Side-chain edits in a minibinder against Gp37

The target was the Gp37 protein from Pectobacteriaceae, with the sequence: MNTRPIIDAVIARLQQHLPTRRIASCPENILSEPDRLTLGDVLVGYRGSEFSAPEDADSPVQTQRPQLMVAVLLPELDGEDGVLATLDTVRQALGGYRLPDCHRGIRLVRDRYVGYTEGRWHYAIDCTTETLFIEDREQTDGPLLTTVNYEEKDA

The starting design was a 66-residue minibinder: GKKDQELYEKAVRELKEQIDNAPEFDPRWAQIKAFIIYQAFLKRGGSEKTGKKLLKKFKELIKEKQ

A model of the two together, with the target as the first chain:
Amino acid sequence: MNTRPIIDAVIARLQQHLPTRRIASCPENILSEPDRLTLGDVLVGYRGSEFSAPEDADSPVQTQRPQLMVAVLLPELDGEDGVLATLDTVRQALGGYRLPDCHRGIRLVRDRYVGYTEGRWHYAIDCTTETLFIEDREQTDGPLLTTVNYEEKDA
Amino acid sequence: GKKDQELYEKAVRELKEQIDNAPEFDPRWAQIKAFIIYQAFLKRGGSEKTGKKLLKKFKELIKEKQ
């Protein structure tokens, strides 16, 4: 799973449902180059992933659960163009939505009030999904036939 | 000048309050709040020179809380 395409897919999905809003990835190092930065109305961030143990000792596959955050930063709390209505739209756009290379729809984890700063209401929604992490193995010990012997019973 | 310094001190107090009153510390949210406060400092007539000092102070405050 590549991280950037997941972020971009969430942004594109949200843009379809919020065509008048500025939707962007959550910036890193915000305070290092502030003159180059414009905060969006909605920010999408990657917070890391959880990885499950492989199913079998020889399996090169793990389940990966990316942890995503969607923040809404708007001057109005209520009304058609307010934060609350925007959160309703975000939940409906993302809950159950199938991202590229993910085998489950997005699951909403929580939303919460984050704060009120300089005339903007801040809310965030945490969500997750599932994909596969596949090891990039080199086959240096020869073909699969060197160590595996099994019988198929199918006729 | 004196107005510039007063705007600086107000901005520093605002970020400290936002961080201290948050139910939990999140450095990404702290940086977003700091950026918003920095933009307001400039809109209120704060100088670019003092603005750079303000950003440096904000990075220190956020790092100190981590």
């Amino acid at each position: 799973m590549n991280t950037r395409p997941i972020i971009d897919a969430v942004i594109a999905r949200l843009q379809q449902h919020l065509p008048t809003r500025r939707i962007a990835s959550c910036p890193e190092n915000i305070l290092s180059e502030p003159d180059r930065l414009t905060l969006g109305d909605v920010l999408v961030g990657y917070r890391g992933s959880e990885f499950s143990a492989p199913e079998d000792a020889d399996s090169p596959v793990q389940t990966q659960r990316p942890q995503l955050m969607v923040a809404v930063l708007l001057p109005e709390l209520d009304g058609e163009d307010g934060v609350l209505a925007t959160l309703d739209t975000v939940r409906q756009a993302l809950g159950g939505y199938r991202l590229p290379d993910c085998h489950r729809g997005i699951r909403l984890v929580r939303d919460r009030y984050v704060g009120y700063t300089e005339g903007r209401w801040h809310y965030a929604i945490d969500c997750t999904t599932e994909t596969l992490f596949i090891e990039d193995r080199e086959q240096t010990d020869g073909p699969l036939l060197t160590t595996v012997n099994y019988e198929e019973k199918d006729a | 000048g004196k107005k510039d310094q007063e705007l600086y001190e107000k901005a520093v107090r605002e970020l400290k309050e936002q961080i201290d009153n948050a139910p939990e510390f999140d450095p990404r949210w702290a940086q977003i709040k700091a950026f918003i406060i920095y933009q307001a400092f400039l809109k209120r007539g704060g100088s670019e020179k003092t603005g750079k000092k303000l950003l440096k102070k904000f990075k220190e405050l956020i790092k100190e809380k981590q």

All structures and binding effects described here, however reasonable they seem, were computed rather than measured.

The first variant made the edits I32F+K59E in the starting binder, which served as the reference until bettered. I32 had rested against target L43, and K59 against target L31. The pair was predicted to be very harmful. No reliable pose emerged, so contacts could not show whether the bulkier ring or the reversed charge was responsible.

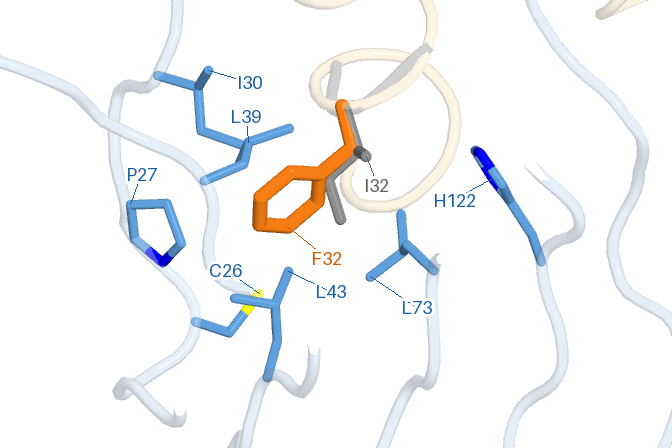
I32F laid onto the reference pose near target I30, L43 and L73, with the old side chain gray, the new one orange and target residues blue. In every panel, a dashed line is a polar contact in that particular model; the discussion ignores those that don't recur across predictions.

W29F+I36T altered the binder's second helix, where W29 lay against target A71, L73, V114, H122 and A124, and I36 against target L39, T117 and E118. The change was predicted to be harmless but no better, and the reference stayed. F29 exchanged target L73 and H122 for M69, while T36 kept target T117 and E118. Both sites apparently tolerated a smaller side chain.

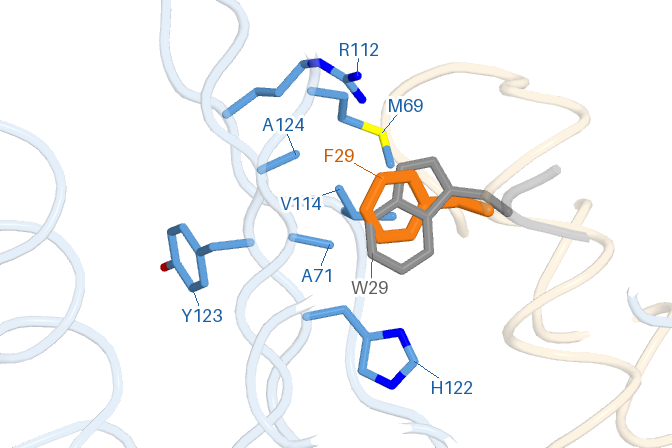
W29F among target M69, A71, V114 and A124.

W29M+Q39L replaced the same tryptophan along with a glutamine that had no lasting target contact. This variant was predicted to strengthen binding and became the reference. M29 met target M69, V114, H122 and A124, and binder L39 reached target L39. In the binder's loop, E24 and D26 gained salt bridges to target R110 and R112, respectively. Flexible methionine may have eased the fit while leucine extended the nonpolar contact.

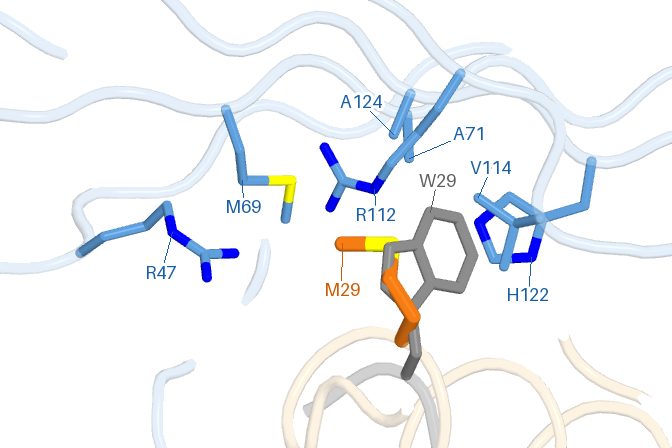
W29M beside target M69, V114, H122 and A124.

Q31V+R44W removed a glutamine that touched target I30 and L31 and hydrogen-bonded to the I30 backbone, and an arginine paired with target E118. Binding was predicted to weaken greatly. V31 retained only target L31, and W44 lay against target E118 with no salt bridge. Nonpolar contact probably could not repay the two lost polar interactions.

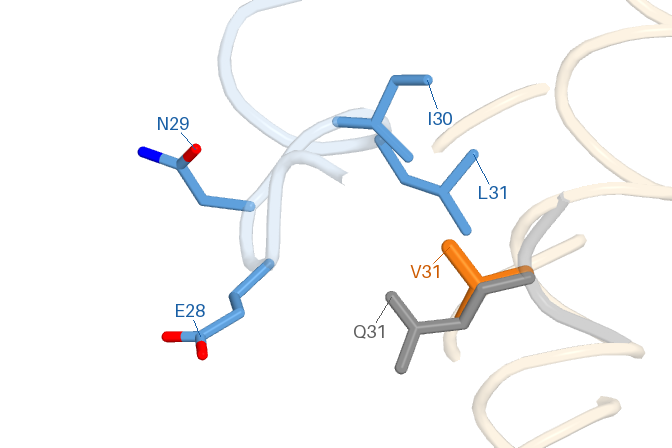
Q31V near target E28, N29, I30 and L31.

In A40V+L55M, the original alanine sat against target E118, and the leucine, in the third helix, against target L31 and P34. The edits were predicted to be severely harmful, and the binder could not be placed with confidence. Branched valine may have been too bulky, or less suited to the helix than alanine.

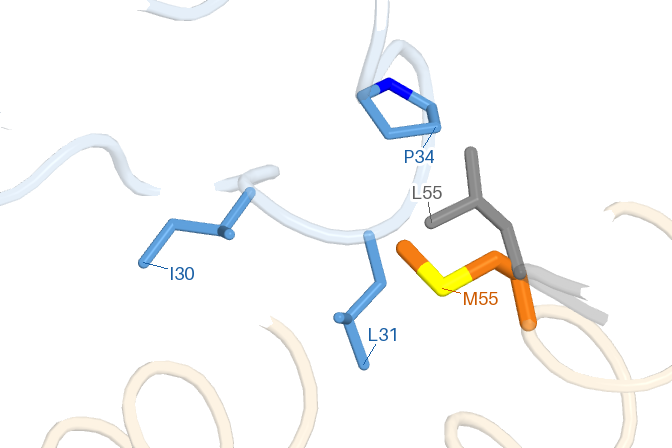
L55M with target I30, L31 and P34.

D26E+I36T lengthened a loop aspartate that bridged to target R47 and R112, and trimmed the isoleucine touching target L39, T117 and E118. Predicted to be helpful, both edits entered the reference. E26 paired with target R112 alone, and T36 stayed against target T117 and E118. Glutamate's reach may have improved the remaining bridge, and threonine may have suited its polar neighbours, although the contacts did not clearly explain the gain.

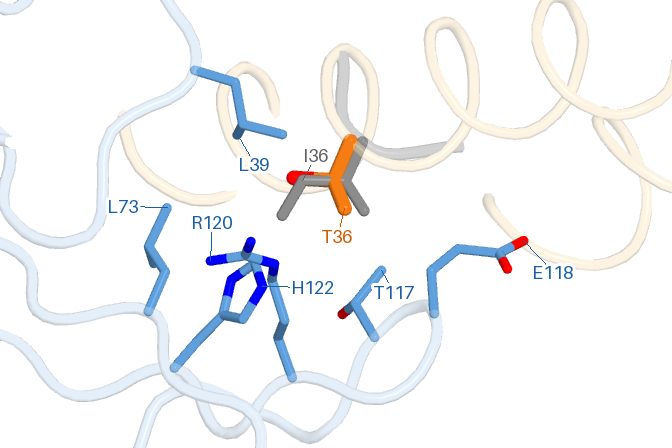
I36T beside target L39, T117 and E118.

Q31M+R44N exchanged the glutamine against target I30 and L31 and the arginine bridging to target E118. The combination was predicted to weaken binding sharply and gave no dependable pose. Short, neutral asparagine cannot form a salt bridge, a plausible cost, though the loss of the glutamine's amide could also have mattered.

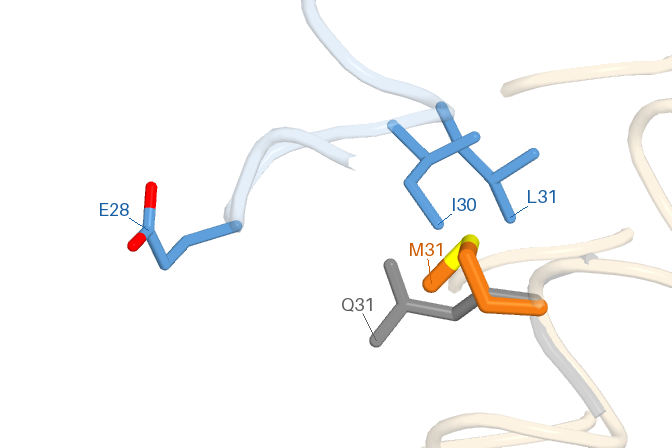
Q31M laid onto the reference pose near target E28, I30 and L31.

Next came M29V+T36Y, where methionine had contacted target A71, V114 and A124, and threonine target T117 and E118. This variant was predicted to be very harmful. V29 reached only target V114 and H122, while Y36 spread across target L39, L73, E118 and R120. Valine may have underfilled its hydrophobic patch, or tyrosine may have displaced the helix despite its wider contacts.

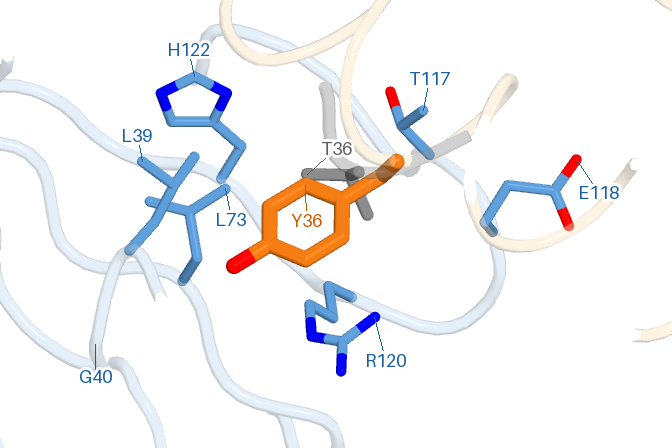
T36Y among target L39, L73, E118 and R120.

E24D+K59E shortened the glutamate paired with target R110 and replaced a lysine that touched target L31 and hydrogen-bonded to target S32. Predicted binding was much weaker. D24 found no stable partner, and E59 kept the leucine contact without the hydrogen bond. Aspartate was probably too short, suggesting that a conserved charge is not enough without reach.

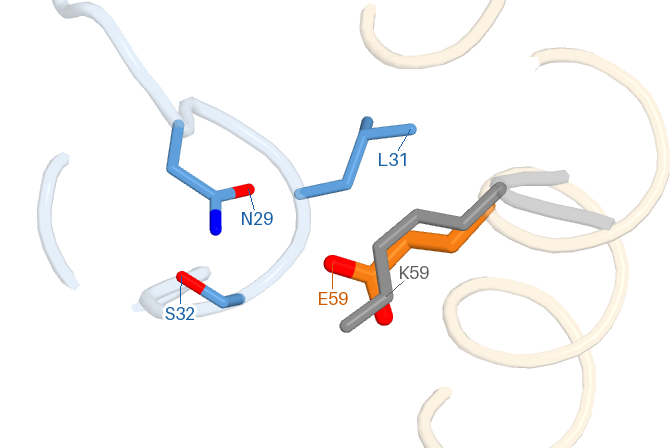
K59E beside target N29, L31 and S32.

R28F+Q31L made two residues of the second helix hydrophobic. R28 had touched target E28 and hydrogen-bonded to the target backbone at C26 and Y46, while Q31 met target I30 and L31. The pair was predicted to be highly harmful. F28 lay across target E28, G45, Y46, R47 and M69, and the new leucine added target E28 to its predecessor's contacts. Broader packing seemingly could not replace arginine's hydrogen bonds.

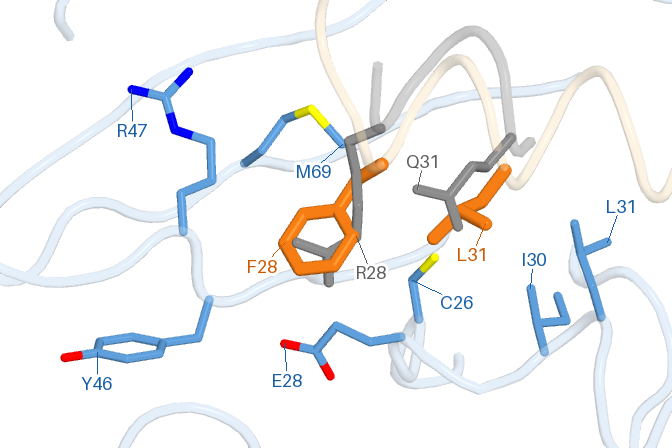
R28F+Q31L with target C26, E28, I30, L31, Y46 and M69.

K33A+L55R removed a lysine that touched target V114 and bonded to its backbone, and a leucine resting on target P34. The edits were predicted to strengthen binding and were carried forward in a new reference. A33 only grazed target T117 and H122, but R55 lay along target L31 and hydrogen-bonded to the target backbone at L31 and E33. Arginine suits exposed carbonyl groups, so these bonds were a plausible contribution, although neither edit was tested alone.

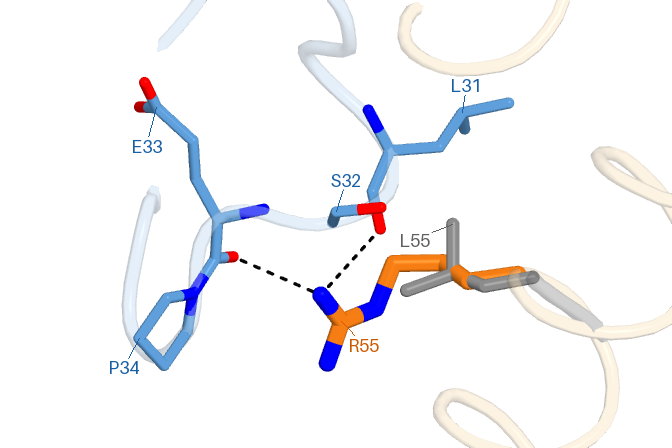
L55R beside target L31, S32, E33 and P34.

E24D+F35H changed the partner of target R110 together with a phenylalanine nestled among target I30, L31, R36 and L39. Binding was predicted to weaken substantially. D24 again lost the salt bridge. H35 kept target I30 and L39 and bonded to the backbone of target L37, but gave up the other contacts. A smaller, polar ring probably suited this largely hydrophobic patch less well.

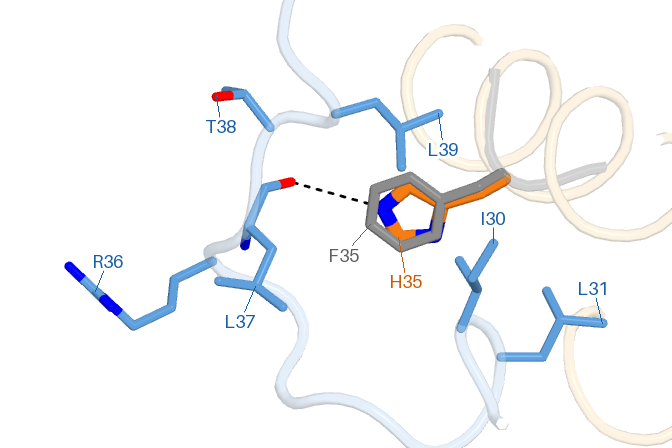
F35H among target I30, L31, L37 and L39.

F35D+K59Y replaced that phenylalanine and the lysine contacting target L31 and S32. The variant was predicted to be severely harmful, and no trustworthy pose was obtained. Burying a carboxylate among nonpolar side chains would be costly, though the tyrosine's share in the outcome remained unknown.

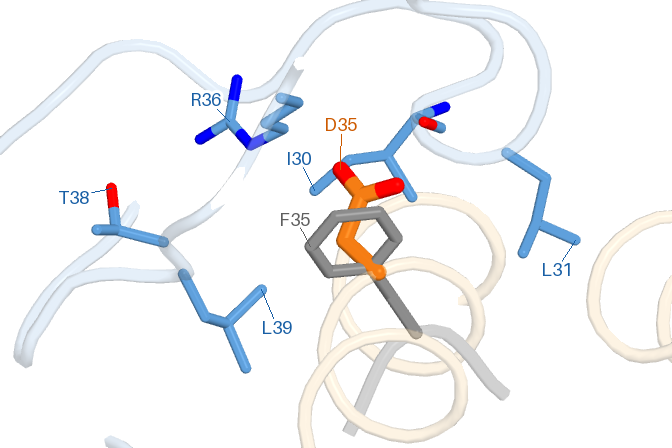
F35D laid onto the reference pose near target I30, L31, R36 and L39.

Before L39Q+R44D, binder L39 touched target T38 and binder R44 paired with target E118. These edits were predicted to weaken binding greatly. The restored glutamine merely brushed target L37, and D44 held no persistent contact. The likely costs were reduced packing and the replacement of a salt bridge with a charge that target E118 would repel.

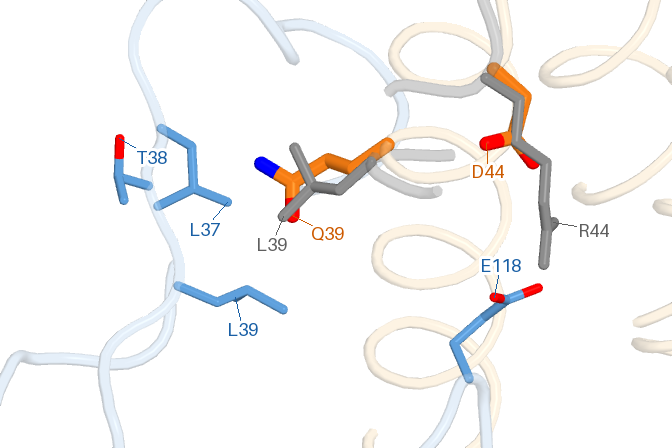
L39Q+R44D with target L37, T38, L39 and E118.

L39H+A40V altered neighbouring residues that lay against target T38 and E118, respectively. Together they were predicted to be very harmful, leaving the binder's placement uncertain. Both variants containing A40V had now behaved this way, hinting at little room beside target E118, though each carried another edit.

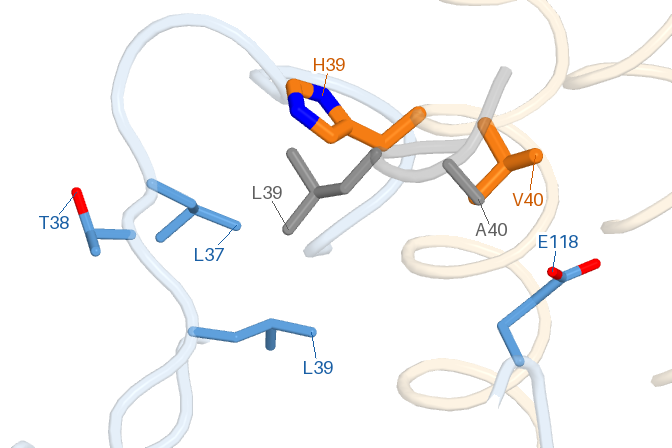
L39H+A40V near target L37, T38, L39 and E118.

R28D+R55F removed two arginines bonded to the target backbone, the first at C26, P27 and Y46 and the second at L31 and E33. The change was predicted to be harmful, though less so than the earlier losses. D28 formed a salt bridge with target R47, and F55 rested on target L31 and P34. These contacts may have partly offset the missing hydrogen bonds.

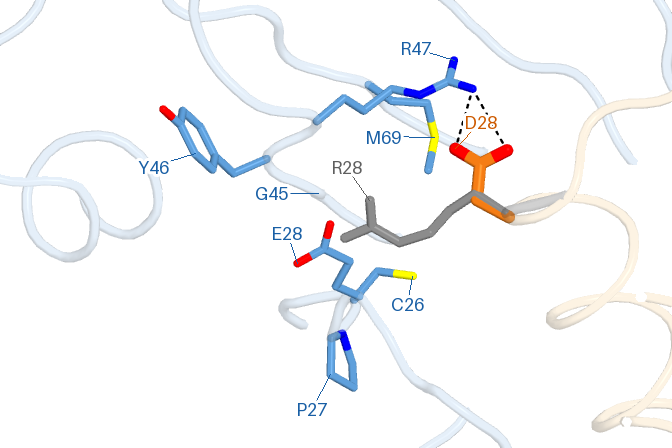
R28D among target C26, P27, Y46 and R47.

In I37T+K59E, the isoleucine had leaned on target T117, and the lysine had engaged target L31 and S32. Binding was predicted to weaken sharply. T37 scarcely reached target T117 and E118, and binder Q18 lost its bond to the backbone of target Y116. E59 kept target L31 and bonded to target N29 instead of S32. Loosened packing around target T117 may have compounded the charge reversal.

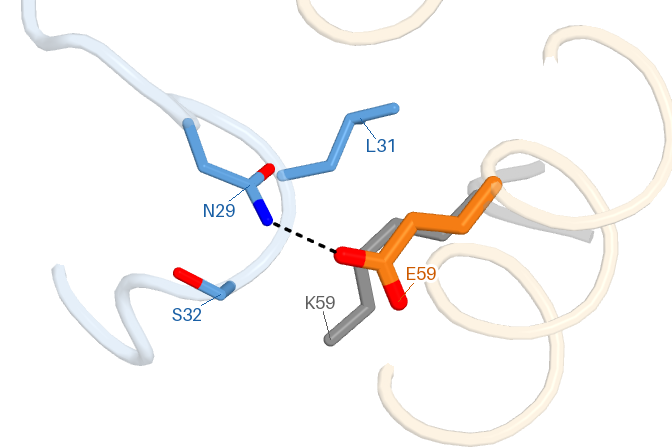
K59E with target N29, L31 and S32.

E26K+R28I changed the glutamate paired with target R112 and the arginine bonded to target C26, P27 and Y46. The pair was predicted to be highly harmful and yielded no convincing pose. Lysine would presumably be repelled by the target arginine, and an isoleucine side chain cannot donate hydrogen bonds.

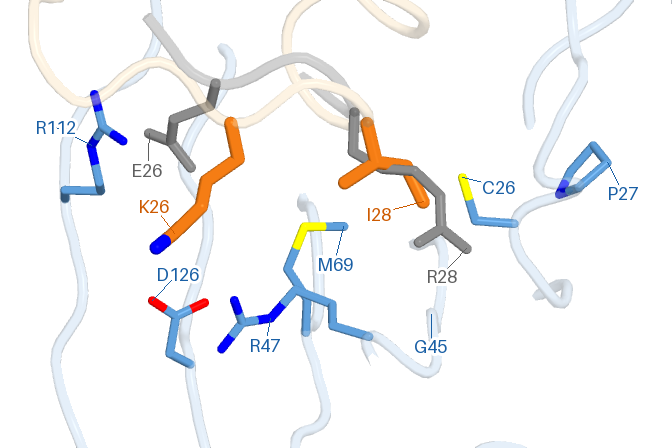
E26K+R28I near target C26, P27, R47 and R112.

E24K+R55E reversed the charges of the residue bridging to target R110 and the one bonded to the target backbone at L31 and E33. This variant was predicted to weaken binding severely, and its pose was unresolved. Lysine would probably face a like charge, while glutamate would offer no donor to the backbone carbonyls.

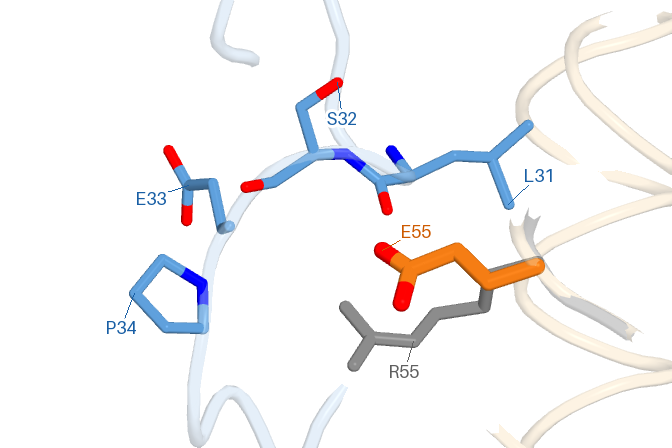
R55E laid onto the reference pose beside target L31, S32, E33 and P34.

The best design overall carried D26E+W29M+K33A+I36T+Q39L+L55R. It was predicted to bind far better than the starting design, through a confidently modelled interface, and its sequence was: GKKDQELYEKAVRELKEQIDNAPEFEPRMAQIAAFTIYLAFLKRGGSEKTGKKLRKKFKELIKEKQ

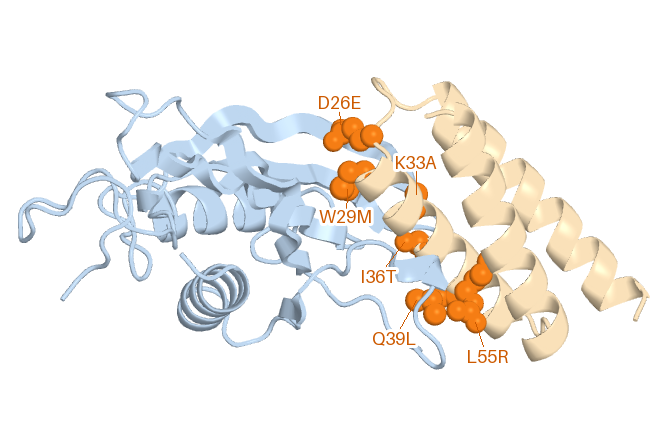
The whole final complex, with the target pale blue, the binder pale orange and the side chains that differ from the start as orange spheres.

Because edits came in pairs, preferences at single positions remained inferences. The predictions favoured a hydrophobic centre on the binder's second helix: flexible M29 against target M69, A71, V114 and A124, I32 against target L43 and L73, and aromatic F35 among target I30, L31 and L39, with binder I37 and L39 alongside. Small side chains suited binder positions 33, 36 and 40, near target T117 and E118.

Around that centre, the predictions favoured long polar side chains. Glutamates at binder positions 24 and 26 reached target R110 and R112, and binder R44 paired with target E118. Binder Q18, R28 and R55 hydrogen-bonded to the target backbone, binder K59 bonded to target S32, and binder Q31 lay against target L31. The changes to avoid, on these predictions, were reversing those charges, shortening binder E24, trading binder R28 or Q31 for hydrophobic residues, making position 35 polar, and adding bulk at positions 32, 36 or 40.